An isoleucine on a strand of the target lay where both antibody chains converged, offering its side chain for packing and its backbone for hydrogen bonding. The target was small ribosomal subunit protein uS17 from a Chloroflexota bacterium, and the binder was an antibody Fv. All structures and binding outcomes here were computed rather than measured.

Target: MGNQKIRIGEVVSNKMDQTAIVSVTRKYKHKLYGKYIKRSKKYIAHDPENKTKIGSLVTITEIRPLSKTKRWLITNINE

Starting Fv, numbered sequentially along each chain: VH: QVQLQQSGPELEKPGASVKISCKASGYSGTFNDANWVKQSHGKSLEWIGLIFSSVDEPSYNQKFRGKATLTVDKSSSTAYMDLLSLTSEDSAVYFCARGLLIYSKDNYWGSGTPVTVSS VL: DIELTQSPAIMSASPGEKVTMTCSASSSVEYLHWYQQKSGTSPKRWIYDTSKLMSGVPGRFSGSGSGNSYSLTISSVEAEDDATYYCQQIEYLPLTFGSGTKVEIK

Backbone model:
């Protein structure tokens, strides 16, 4: 029960039942140059009510794995 | 318009328990997080925890484990918090809130439930 | 847990003054909100995602920052701005709020 992470990103796929793929882009300060760079990472998130749509801005929260690949829950869909 | 309606003030003795309710109205189902926040008199805000209504799963601030129990009744859109083994340190205003995890403008708070624990 | 330290704890300002308050995070965070709370009321989200104003928030308010350091500025304070302002991080659970900056308008 360590600190659970929260991420905010965009749904890029929702083909599978109760599952969405969320692309999260974060800004990081480059260690050598001091400039900010952007990195994107895709997360497999549980969408228990099948409410997400491609392009939705969502909040995902880290949870216990529901399957091999589902460690994140869709906790909010921004409208 | 979304409203969070909290149960009324509580006055209790040390060792007692209370159950506080927070009913959501005017809002259908887009927020999954039901949060509880403690504010002691004249002090900052402490997040107690939340319950994710879609999976009925609580997450607690470690400080409040064993003190607070969070539940939700989806059919009535009501979240509950039980405070156990009350002491004077539990005297505070308790807020329910939705949308604390949100990256958007949708954020809603109840008006607060005062709990006073007498000596 | 991410600790949010706000400075100053209390400040006084006359109407028309520019005020700035800060929120310092113990670890780098990307998402930070600000809340306004008037005495006897619940908090209201005031600024979200560092710099975006909630509906109805006057344009004299602005937010900025990144990483470990964030600020809220009121370009020309008014009497109605008399309140306590809290920052909040949403990077990790437990969610944490700052200690607060109380703004007193003379």

## Mutant 1: heavy 32 and 104, light 31

The first mutant had methionine in place of heavy Asn32, threonine in place of heavy Ser104 and lysine in place of light Tyr31. The old residues had touched target Thr75, Asn78 and Ile8, respectively. Affinity was estimated to be far below that of the starting design. No reliable bound structure emerged, and no single mutation could be blamed.

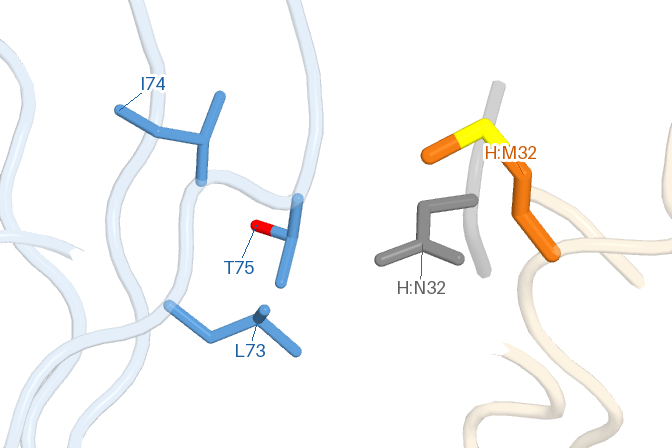
Methionine (orange) in place of heavy Asn32 (gray), with target Leu73, Ile74 and Thr75 (blue). The close-ups each come from a single predicted structure, whose polar contacts are dashed; the text follows the consensus of the predictions, so the two can differ.

## Mutant 2: heavy 59 and 104, light 30

Glutamate went in place of heavy Ser59, proline in place of heavy Ser104 and aspartate in place of light Glu30. The serines had met target Gln4 and Asn78, and Glu30 had formed a salt bridge with target Arg26. The prediction was a much poorer binder, with no dependable pose. Proline may have constrained its loop, or the shorter acid fallen short of the arginine.

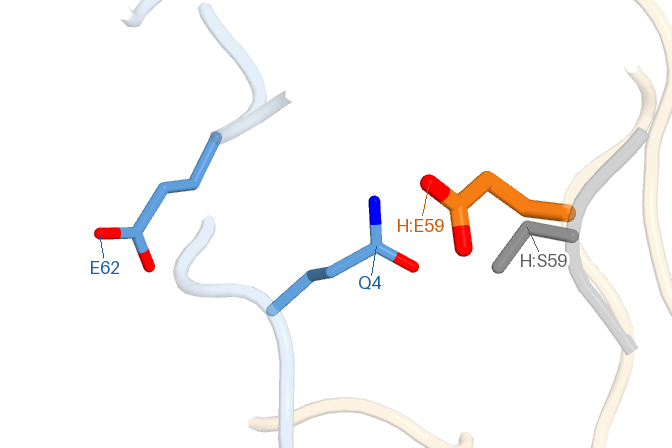
Glutamate in place of heavy Ser59, laid onto the earlier pose, with target Gln4 and Glu62.

## Mutant 3: heavy 54

Arginine was tried in place of heavy Ser54, which had only grazed target Pro48 and Leu73. Here the mutation lowered predicted binding. The pose was uncertain, but a long, charged side chain plausibly fitted badly beside these nonpolar residues.

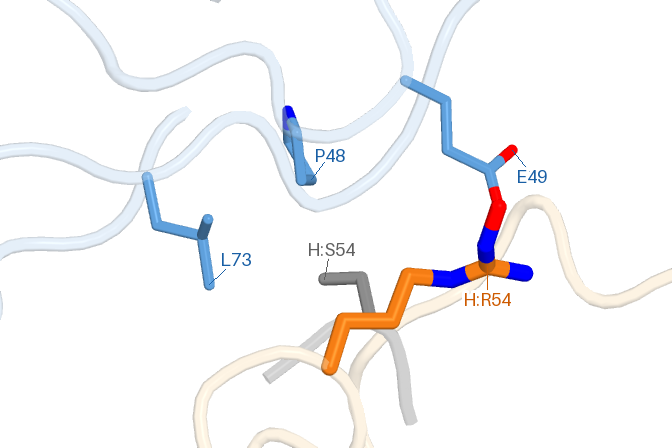
Arginine in place of heavy Ser54, with target Pro48, Glu49 and Leu73.

## Mutant 4: light 31

This mutant carried tryptophan in place of light Tyr31, which had rested against target Ile8. Its estimated affinity was far lower than that of the running best, and the complex could not be modelled confidently. Aromatic character alone was apparently insufficient.

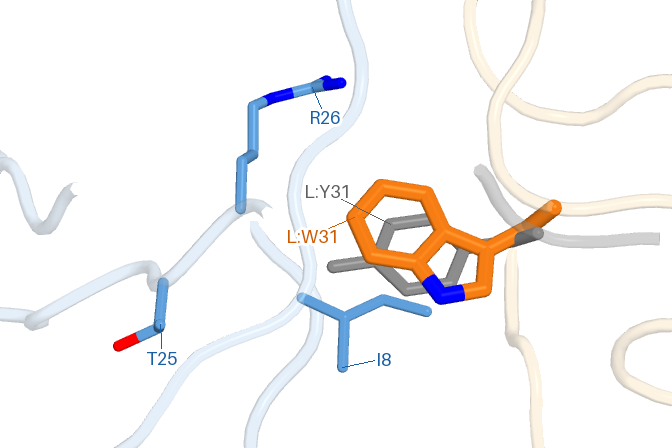
Tryptophan in place of light Tyr31, with target Ile8, Thr25 and Arg26.

## Mutant 5: heavy 32 and 103, light 91

Histidine stood in place of heavy Asn32, leucine in place of heavy Tyr103 and tyrosine in place of light Glu91. Asn32 had paired backbones with target Thr75, and Tyr103 had covered target Ile8 and Leu57. Glu91 had paired backbones with target Ile6 and formed salt bridges with Arg7 and Arg26. The combination was predicted to leave a much poorer binder. Without a credible pose, the cause remained open.

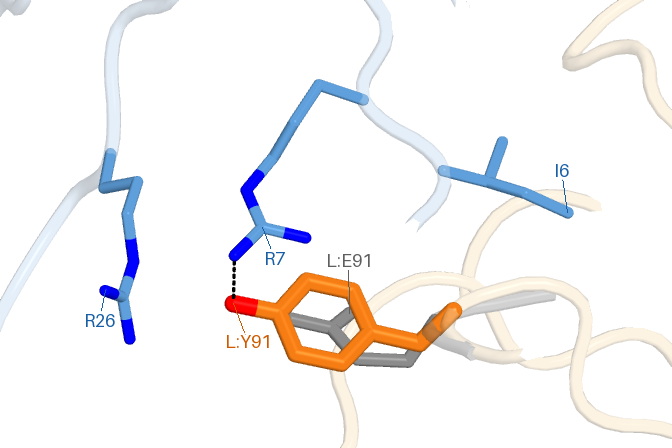
Tyrosine in place of light Glu91, with target Ile6, Arg7 and Arg26.

## Mutant 6: light 31

Asparagine was placed in the position of light Tyr31, the neighbor of target Ile8. Predicted binding fell sharply, and no trustworthy complex appeared. Since both a larger ring and a small amide had fared badly, the position probably depended on tyrosine's particular shape or hydroxyl.

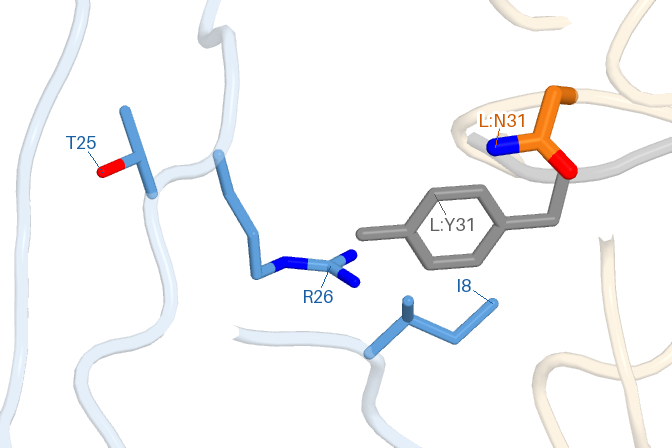
Asparagine in place of light Tyr31, laid onto the earlier pose, with target Ile8, Thr25 and Arg26.

## Mutant 7: heavy 102

The mutation was threonine in place of heavy Ile102, which had leaned on target Asn76. Affinity was estimated to be higher, and this mutant became the running best.

Threonine kept the contact, while heavy Asp33 gained a hydrogen bond to the same asparagine. Heavy Thr30 paired backbones with target Ile77 and light Tyr31 reached target Arg7, although heavy Tyr103 left target Leu57. A smaller, polar side chain, still branched like isoleucine, likely suited the neighboring amide better.

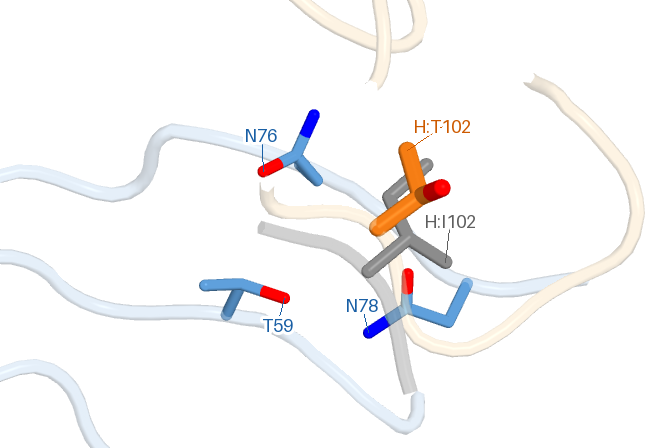
Threonine in place of heavy Ile102, with target Thr59, Asn76 and Asn78.

## Mutant 8: heavy 33

Methionine went in place of heavy Asp33, the hydrogen-bonding partner of target Asn76. Against the running best, it was predicted to make a much poorer binder. Methionine merely brushed target Thr75, and the backbone bonds from heavy Thr30 and Asn32 to target Ile77 and Thr75 disappeared. The aspartate had probably helped hold its loop against that strand.

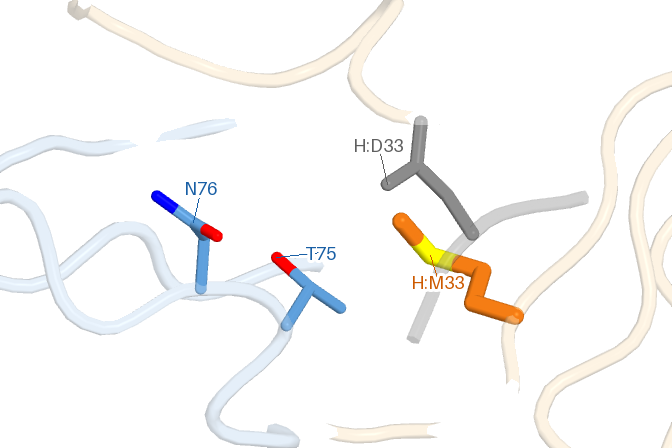
Methionine in place of heavy Asp33, with target Thr75 and Asn76.

## Mutant 9: heavy 101 and 102, light 31

This mutant combined isoleucine in place of heavy Leu101, lysine in place of heavy Thr102 and lysine in place of light Tyr31. Leu101 had touched target Ile6, Thr59 and Thr61, and Thr102 target Asn76. Tyr31 had packed against target Arg7 and Ile8, hydrogen bonding to Arg26 and the Ile8 backbone. Here predicted binding dropped steeply, leaving no reliable pose. A lysine near the target's arginines was one plausible liability, though it was not isolated.

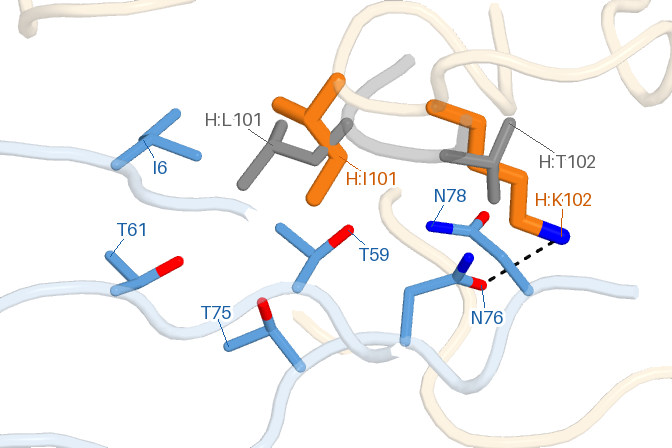
Isoleucine and lysine in place of heavy Leu101 and Thr102, with target Ile6, Thr59, Thr61, Thr75, Asn76 and Asn78.

## Mutant 10: heavy 101 and 102, light 95

Phenylalanine stood in place of both heavy Leu101 and light Leu95, with serine in place of heavy Thr102. Leu101 had packed against target Ile6 and Thr61, Leu95 had skimmed Ile6, and Thr102 had met target Asn76. Estimated affinity was far below that of the running best. The pose was unresolved, but the added rings may have crowded Ile6.

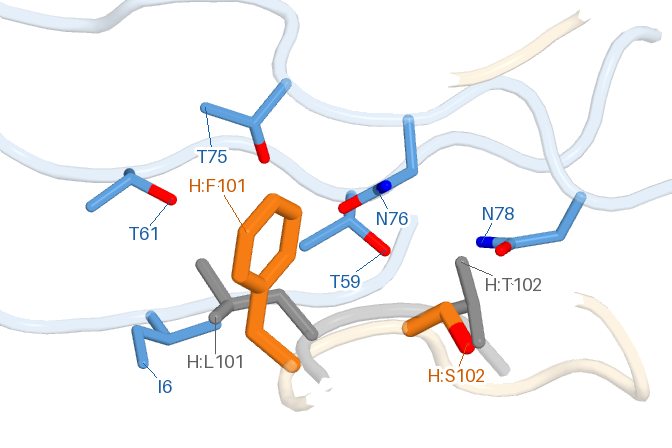
Phenylalanine and serine in place of heavy Leu101 and Thr102, laid onto the earlier pose, with target Ile6, Thr59, Thr61, Thr75, Asn76 and Asn78.

## Mutant 11: heavy 101 and 103, light 91

Methionine went in place of heavy Leu101, leucine in place of heavy Tyr103 and tryptophan in place of light Glu91. Leu101 had packed against target Ile6 and Thr61, Tyr103 against target Ile8 and Asn78, and Glu91 had bridged target Arg7 and Arg26. Binding was predicted to be essentially unchanged, so the running best stood.

Methionine met Ile6 and target Thr75, leucine still covered Ile8, and tryptophan lay against both arginines. These positions kept their backbone hydrogen bonds, but light Tyr31 lost its bonds to Ile8 and Arg26. Gains and losses may have cancelled.

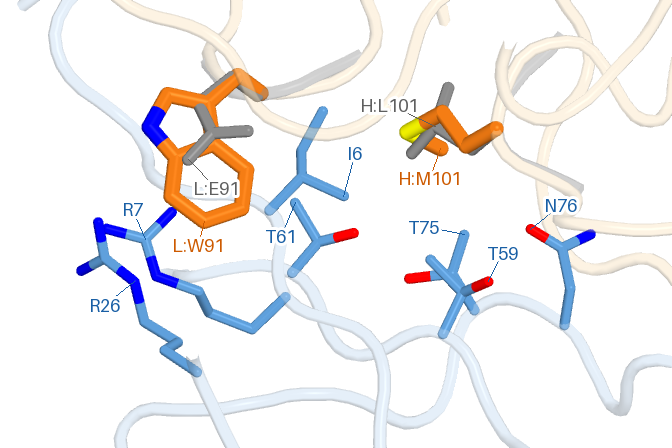
Methionine in place of heavy Leu101 and tryptophan in place of light Glu91, with target Ile6, Arg7, Arg26, Thr59, Thr61, Thr75 and Asn76.

## Mutant 12: heavy 103

Aspartate was tried in place of heavy Tyr103, which had covered target Ile8 and bonded through its backbone to target Asn78. Here the mutation greatly lowered predicted binding. Aspartate still touched Ile8, but the Asn78 bond vanished, as did contacts from heavy residues 29 to 31. A new salt bridge between heavy Glu57 and target Arg64 did not compensate. Placing a charge against isoleucine was the likely cost.

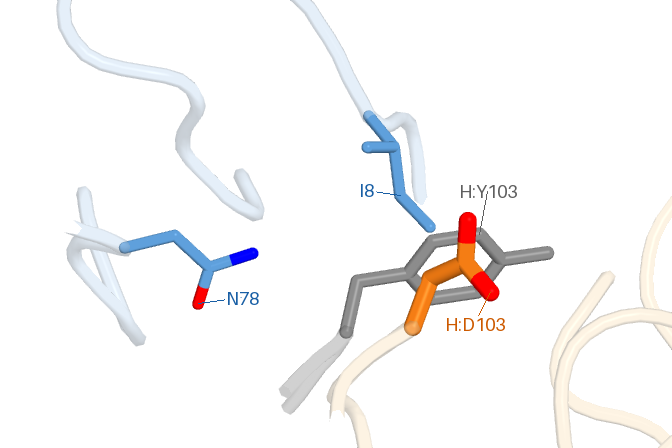
Aspartate in place of heavy Tyr103, with target Ile8 and Asn78.

## Mutant 13: heavy 31 and 99, light 90

This mutant had tyrosine in place of heavy Phe31, asparagine in place of heavy Gly99 and phenylalanine in place of light Ile90. Phe31 had rested on target Asn76, Gly99 had made no lasting contact, and Ile90 had grazed target Ile6. Estimated affinity exceeded that of the running best, and all three mutations were carried forward.

Heavy Tyr31 settled among target Pro48, Ile74, Thr75 and Ile77, hydrogen bonding to Asp47 and the Glu49 backbone. Asn99 bonded to target Asn76, and Phe90 reached target Ile8, while heavy Gly29, Thr30 and Asn32 lost backbone bonds. A ring with a polar tip seemed well matched to the mixed pocket, though its contribution was not separated from the others.

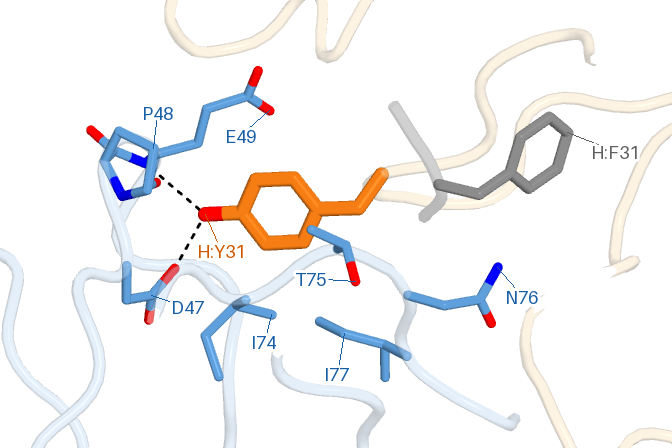
Tyrosine in place of heavy Phe31, with target Asp47, Pro48, Glu49, Ile74, Thr75, Asn76 and Ile77.

## Mutant 14: heavy 55

Aspartate went in place of heavy Val55, which had packed against target Pro48 and Leu73. The prediction was a much poorer binder. Aspartate retained only a glancing contact with Leu73, probably because this nonpolar patch offered a carboxylate nothing to replace its water.

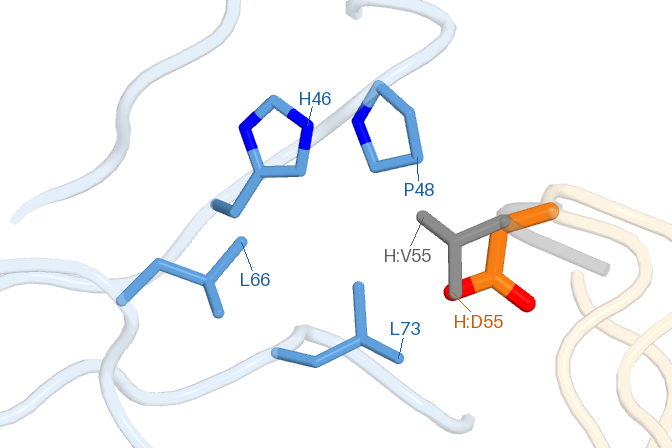
Aspartate in place of heavy Val55, with target His46, Pro48, Leu66 and Leu73.

## Mutant 15: heavy 101, light 91 and 92

Methionine stood in place of heavy Leu101, tryptophan in place of light Glu91 and glutamate in place of light Tyr92. The old side chains had met target Ile6, the Arg7 and Arg26 pair, and Lys5, respectively. Here the mutations raised predicted binding, giving a new running best.

Methionine preserved the Ile6 contact. Tryptophan exchanged salt bridges for packing against the arginines, which often associate with aromatic faces. Glu92 and light Asp1 hydrogen bonded to target Asn3, and heavy Tyr103 bonded to target Asn78, while heavy Asn99 released target Asn76. Mutant 11 had shared the methionine and tryptophan without a predicted gain, so Glu92, the retained Tyr103 or the intervening mutations may have made the difference.

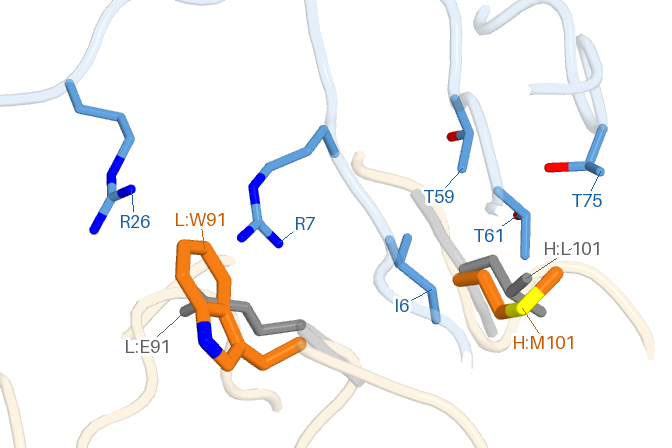
Tryptophan in place of light Glu91 and methionine in place of heavy Leu101, with target Ile6, Arg7, Arg26, Thr59, Thr61 and Thr75.

## What the predictions favored

Mutant 15 was the best design overall, with a confidently modelled interface and predicted binding far stronger than at the start. It carried heavy Tyr31, Asn99, Met101 and Thr102, and light Phe90, Trp91 and Glu92.

Final Fv: VH: QVQLQQSGPELEKPGASVKISCKASGYSGTYNDANWVKQSHGKSLEWIGLIFSSVDEPSYNQKFRGKATLTVDKSSSTAYMDLLSLTSEDSAVYFCARNLMTYSKDNYWGSGTPVTVSS VL: DIELTQSPAIMSASPGEKVTMTCSASSSVEYLHWYQQKSGTSPKRWIYDTSKLMSGVPGRFSGSGSGNSYSLTISSVEAEDDATYYCQQFWELPLTFGSGTKVEIK

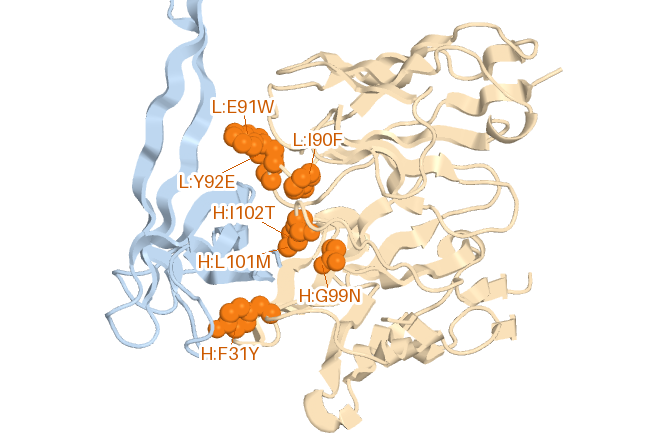
The final complex, with the target pale blue, the binder pale orange and the side chains that differ from the start as orange spheres.

The predictions favored backbone pairing of light 91 and 93 with target Gln4 and Ile6, surrounded by nonpolar cover. Heavy Met101 and light Leu93 covered Ile6, while heavy Tyr103, light Tyr31 and light Phe90 covered Ile8. Heavy Phe52 and Val55 supplied similar packing around target Leu73. Beside target Asn76, threonine was preferred to isoleucine at heavy 102.

Other favored features were tested only in combination: tyrosine at heavy 31 for the pocket by target Asp47, tryptophan at light 91 against the arginines, and glutamate at light 92 near target Asn3. The predictions argued against charges at heavy 54, 55 and 103, methionine in place of heavy Asp33, and every replacement tried for light Tyr31.